Substitutions in a minibinder against a DUF3782 domain-containing protein

The site on this gammaproteobacterial DUF3782 domain-containing protein poses a mixed chemical problem. A binder has to cover a long helical surface of methionine, leucine, isoleucine and aromatic side chains while accommodating the charged and polar groups beside it, which are costly to bury without a partner.

Target sequence: MTDDELKALVAGLAASQDRTDEQMKRTTQNLNRIGAKLGRLGELYGNIGKNQGDVAEEFFFNSLANDTHLGDIHFDDIEKNNHKRRGKTEEEYDIIMTNGNAIGIVEVKYKAHENDLDKLDRKMRNFKQLFPIYQNYKQYGAIASFHINDDAKKEALRRGYFVLQRRGKLVHTESSDHLTVL

Starting binder, 72 residues: HNPGNSEGLSPEEKAERKRLYKELWALARQANAEVGVQDKYIAQGDHFMAGVAIAELAYIRSDAMKVLAKLQ

The predicted pose of the binder on its target:
Amino acid sequence: MTDDELKALVAGLAASQDRTDEQMKRTTQNLNRIGAKLGRLGELYGNIGKNQGDVAEEFFFNSLANDTHLGDIHFDDIEKNNHKRRGKTEEEYDIIMTNGNAIGIVEVKYKAHENDLDKLDRKMRNFKQLFPIYQNYKQYGAIASFHINDDAKKEALRRGYFVLQRRGKLVHTESSDHLTVL
Amino acid sequence: HNPGNSEGLSPEEKAERKRLYKELWALARQANAEVGVQDKYIAQGDHFMAGVAIAELAYIRSDAMKVLAKLQ
């Protein structure tokens, strides 16, 4: 490496660091401006941003209410926030969809983690105990979220659940070839 | 203190800062895009989707602020 080549490399590194510092300042200023905007919007729209879970639940309920399906399975009825107790067993179901022979149980999270799938597993196991009228129905599960990392999504699909995600105003649905049917 | 100065950092610390810068800039781009989505829905009078966009913007900004704190 010639001395001229070394000087050019060092100058390029210094210019890159200066550009990084300037971009950092602009990014910080922009994030602060966005924070002020959220404060003003909070005053106009109440505490919408503080209730992320309620926003996600309303989004998925409204979307599914307009076209009530999981993949190719179509439902006739949808309900939300069903709290059921029977004996010592108690669960709260975010969304339940039914037709004449099938049940869709949708767990809704703003951000879904792998441990949320354990909660869905439990709710799936307990459903027919809580609702014995559906004993002979095919029972399907879904996790719906605005955010889900790749590992949690792969695990949901491996467990045979539908994965629902927001894409703009729409719901994008994924499933594996091996659905869990209880 | 200027967390942008990497002199005296180990190779592992330099790599982590580079990763955090990339993450911060991606989050900042997402936040700017979401401001546009939010403004669109407000202008359309779609208050429900404006609320969704507000929640998303708050979420993205919160993540960006956490990354920023690690760089400071």

The starting binder meets the target mostly through its second helix, with further contacts from the first helix and the connecting loop. All structures and effects on binding described here are computed, not measured. Each variant is made from the best design so far and compared with it, and its substitutions, always in the binder, are carried forward only where stated.

1. E56D is predicted to leave binding about the same. On the binder's second helix, E56 hydrogen-bonds to target Y110 and H147, forms a salt bridge with R166 and rests against F146. The shorter aspartate gives up the F146 contact but keeps the polar interactions, which suggests that the carboxylate matters more than the length of the side chain.

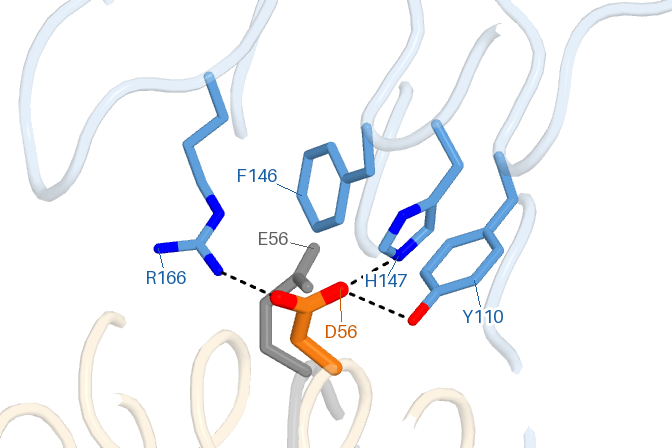
E56D with target Y110, F146, H147 and R166, showing the old side chain in gray, the new one in orange and target residues in blue. Throughout, dashed lines are the polar contacts of just the one model drawn; the text goes by what most predictions agree on, which may be fewer bonds.

2. N5H makes no appreciable difference to predicted binding. N5, in the binder's N-terminal loop, has no stable partner on the target, and histidine only grazes target T20, probably too lightly to matter.

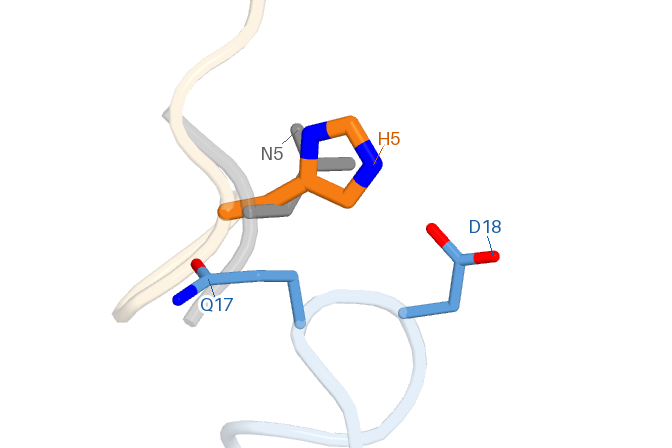
N5H near target Q17 and D18, with the old binder superimposed on the new pose.

3. With V35A, predicted binding holds level. This first-helix valine makes no consistent target contact, whereas alanine forms a backbone hydrogen bond to target K37. Binder Q38 also gains a hydrogen bond to K37, and binder Y59 meets target Q52, but the additions bring no evident advantage.

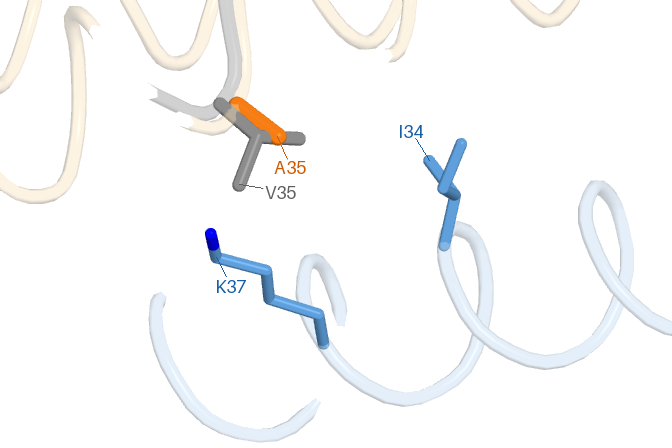
V35A beside target I34 and K37.

4. F48Y and E56S together are predicted to diminish binding. On the second helix, tyrosine keeps the contact of F48 with target E58 but loses F59. Serine retains only the backbone hydrogen bond to target Y110, giving up the side-chain hydrogen bonds, the R166 salt bridge and the F146 contact. Binder Y59 also leaves target K111 and H147 and picks up Q52. Losing the carboxylate is a plausible cause, although neither substitution is tested alone.

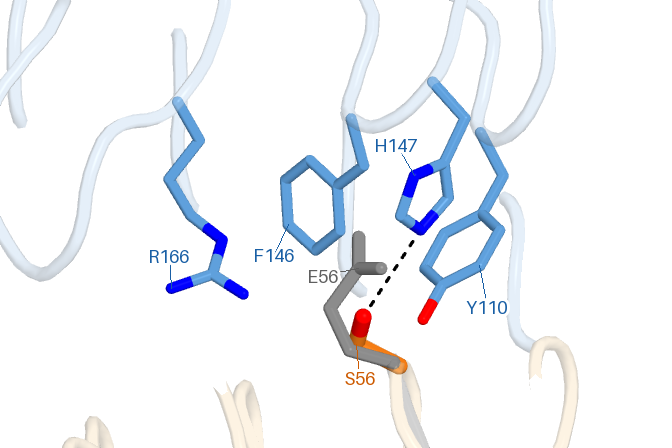
E56S with target Y110, F146, H147 and R166.

5. L57K is predicted to have little net effect on binding. The second-helix leucine lies against target L38, while lysine forms a salt bridge with target D3 in a shifted pose. Binder I54 loses target L41, and binder R61 loses both target G35 and its hydrogen bond to the L31 backbone. The new charge pair may offset these losses.

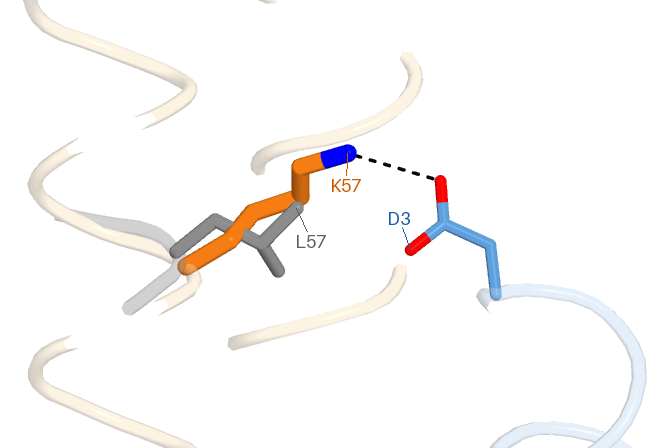
L57K and target D3, with the old binder overlaid on the new pose.

6. G51K is predicted to boost binding greatly. Glycine on the second helix only brushes target I48, whereas lysine lies along Y45 and I48 and forms a salt bridge with E58. Its hydrocarbon stem appears to fill space that glycine leaves empty, while its charged tip suits the nearby acid. Binder W25, I42 and A50 also gain contacts with target T27, L41 and Y45, respectively. This variant becomes the best design so far.

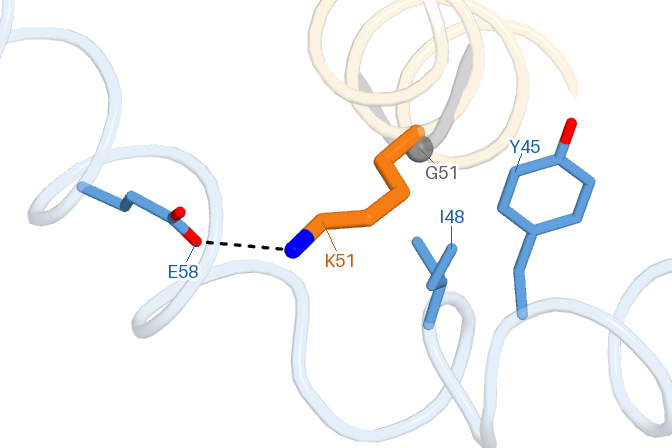
G51K with target Y45, I48 and E58.

7. Adding S6D leaves predicted binding essentially unchanged. Neither serine nor aspartate at this N-terminal loop position holds a contact with the target. A hydrogen bond appears between binder Y59 and target K111, without a discernible benefit.

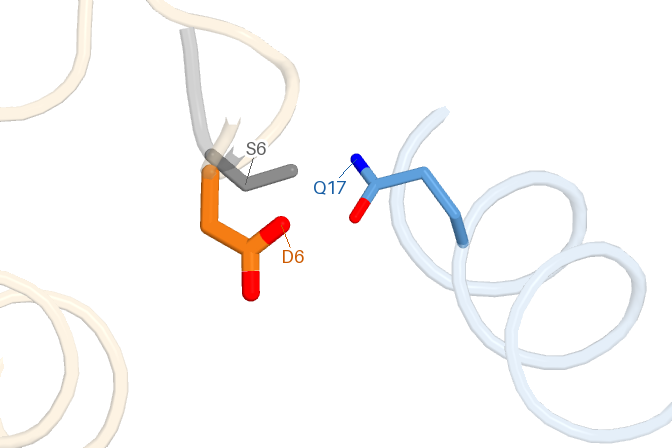
S6D near target Q17.

8. Y21R is predicted to boost binding. Tyrosine and arginine at this first-helix position both rest against target T20 and M24, so the direct contacts do not explain the gain. Elsewhere, binder W25 reaches target T20, binder I42 moves from target L41 to Y45, and binder L68 loses target M24. The variant, carrying G51K and Y21R, is now the best design so far.

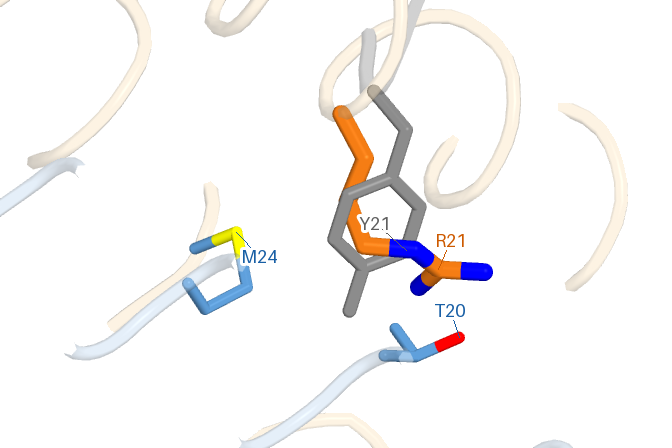
Y21R beside target T20 and M24.

9. N2K is neutral for predicted binding. Asparagine near the binder's N terminus makes only glancing contact with target D21, and lysine finds no lasting partner despite the opposite charge of that aspartate.

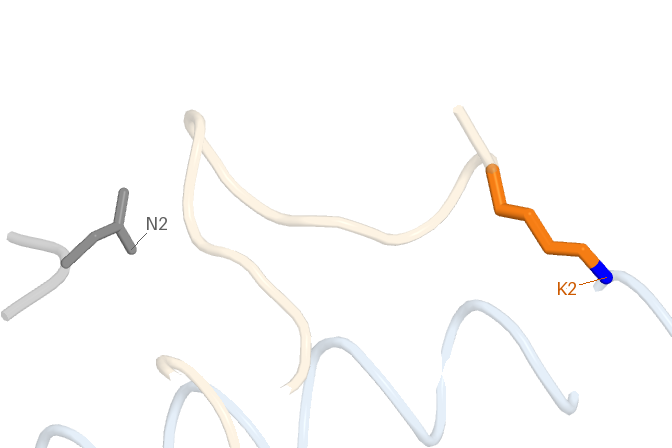
N2K, with the old binder superimposed on the new pose and no target residue close enough to draw.

10. Binding is expected to stay about the same with W25H. The first-helix tryptophan covers target T20, Q23, M24 and T27. Histidine loses T20 but keeps the others and adds a hydrogen bond to T27, which may compensate for its smaller ring on this partly polar surface.

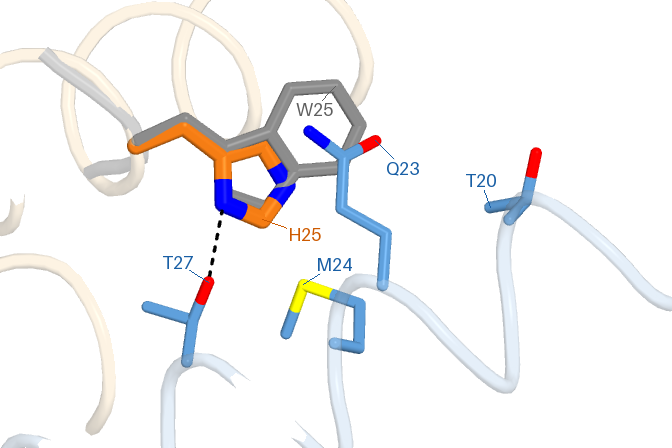
W25H with target T20, Q23, M24 and T27.

11. I54M is predicted neither to boost nor to diminish binding appreciably. Isoleucine on the second helix sits against target L41, Y45 and I48, and methionine keeps these while extending to L38. Both suit this hydrophobic patch, and the cost of ordering a more flexible side chain may cancel the extra reach.

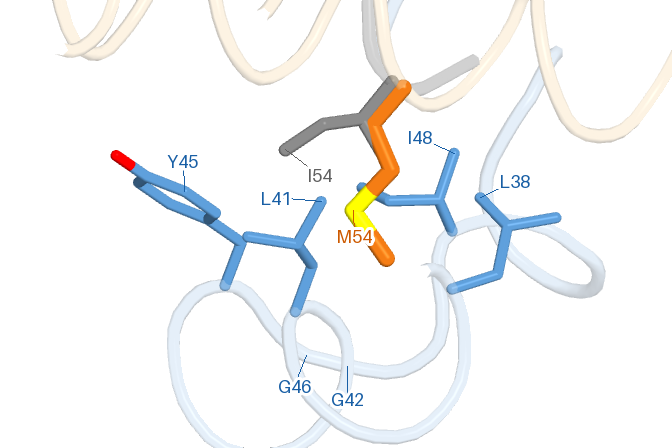
I54M among target residues including L38, L41, Y45 and I48.

12. The pair W25K and I42A produces no clear change in predicted binding. Lysine replaces the broad tryptophan contact with a light touch on target Q23, and alanine scarcely reaches target Y45, against which isoleucine rests. Tolerance of both losses suggests that these first-helix side chains are not major anchors.

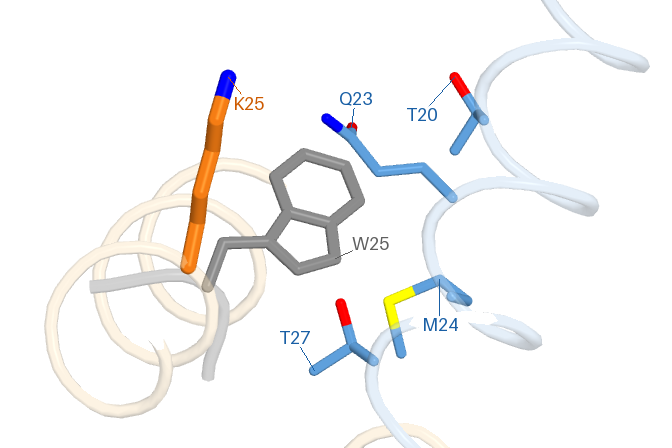
W25K with target T20, Q23, M24 and T27.

13. R61N is predicted to diminish binding. From the second helix, arginine lies across target I34 and G35 and hydrogen-bonds to the backbone of L31. Asparagine contacts target I34 and L38 but loses G35 and the hydrogen bond. It is probably too short to reach the same backbone group, and it places a polar amide against hydrophobic side chains.

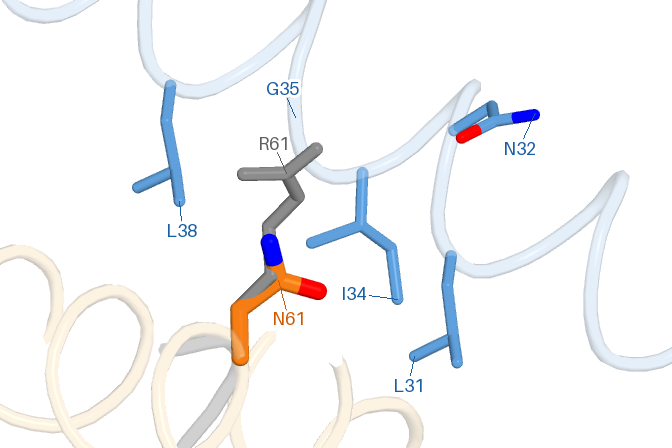
R61N with target L31, N32, I34, G35 and L38.

14. N2H leaves predicted binding much as it is. The faint contact of asparagine with target D21 disappears, and histidine, like lysine before it, makes no persistent contact. This loop position seems to contribute little.

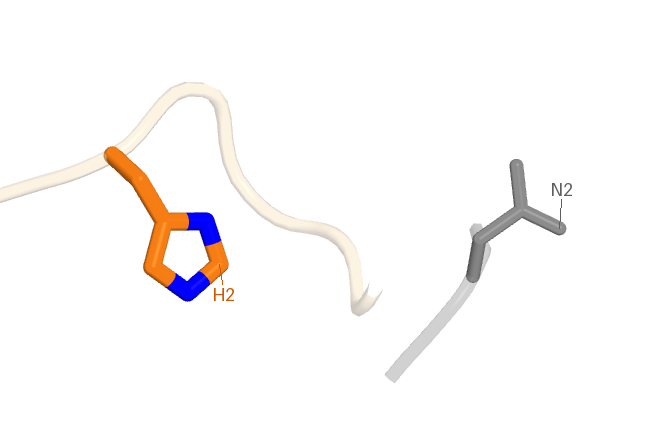
N2H, with the old binder overlaid on the new pose and no target residue near enough to show.

15. E56F is predicted to diminish binding sharply. In the best design so far, E56 no longer pairs with target R166 but still hydrogen-bonds to Y110 and H147. Phenylalanine keeps the backbone bond to Y110 and the F146 contact, while losing the side-chain hydrogen bonds and all contact with H147. Binder A55 also loses a backbone hydrogen bond to target Q52. A new salt bridge from binder E34 to target R166, and contacts from binder I42 and V52 to target L41 and F59, do not compensate. The likely difficulty is a bulky nonpolar ring among groups that need polar partners.

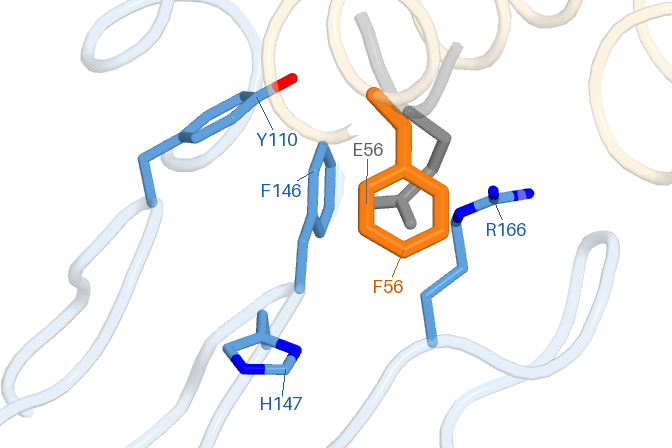
E56F with target Y110, F146, H147 and R166.

16. S6D combined with Q38V is predicted to boost binding. Loop position 6 still has no stable target contact, and valine on the first helix only skims target L41, which glutamine contacts more fully. Binder P3 gains target M24 as binder L71 loses it, and binder E56 loses target F146. These contacts offer no clear explanation. The neutral result for S6D alone points toward Q38V, but that comparison predates Y21R, and Q38V is never tested separately. Both substitutions are kept.

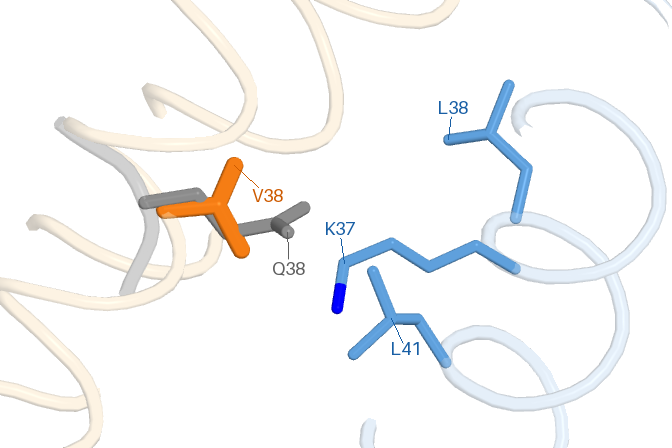
Q38V beside target K37, L38 and L41.

The best design overall carries S6D, Y21R, Q38V and G51K. It is predicted to bind far better than the starting design, and its interface is modelled with confidence.

Final sequence: HNPGNDEGLSPEEKAERKRLRKELWALARQANAEVGVVDKYIAQGDHFMAKVAIAELAYIRSDAMKVLAKLQ

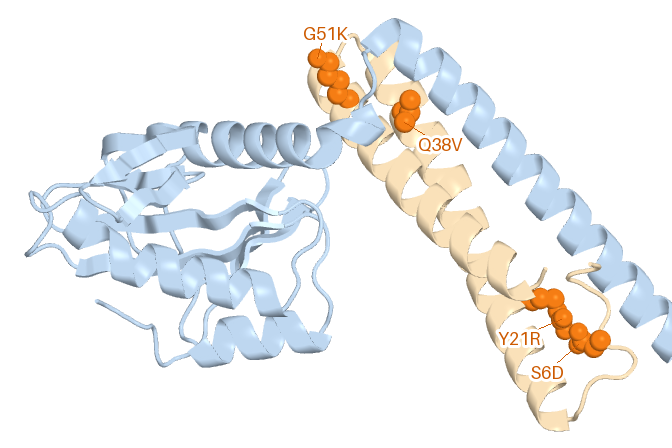
The final complex, with the target in pale blue, the binder in pale orange and side chains that differ from the start as orange spheres.

For this target, the predictions favor a second helix that combines hydrophobic coverage with well-placed polar groups. Binder F48, M49 and V52 cover the patch formed by target V55, F59 and F146, while binder I54, L57, A58, A64 and M65 follow the target surface from L31 to I48. Isoleucine and methionine serve equally at position 54. At position 51, lysine is strongly favored over glycine. Its contacts with target Y45 and I48 persist in the final design while the E58 salt bridge does not, so a long side chain that fills this space may matter more than its charge.

Binder position 56 is best served by a carboxylate, glutamate or aspartate, that hydrogen-bonds to target Y110 and H147. Position 61 favors a long hydrogen-bond donor such as arginine that reaches the target L31 backbone. On the first helix, arginine is preferred to tyrosine at 21, and valine at 38 is favored in combination with aspartate at loop position 6, for reasons the contacts leave open. The N-terminal loop and positions 25, 35 and 42 tolerate the substitutions tried. The predictions argue against a bulky aromatic at 56, serine at 56 together with tyrosine at 48, a short amide at 61, and leaving position 51 without a side chain.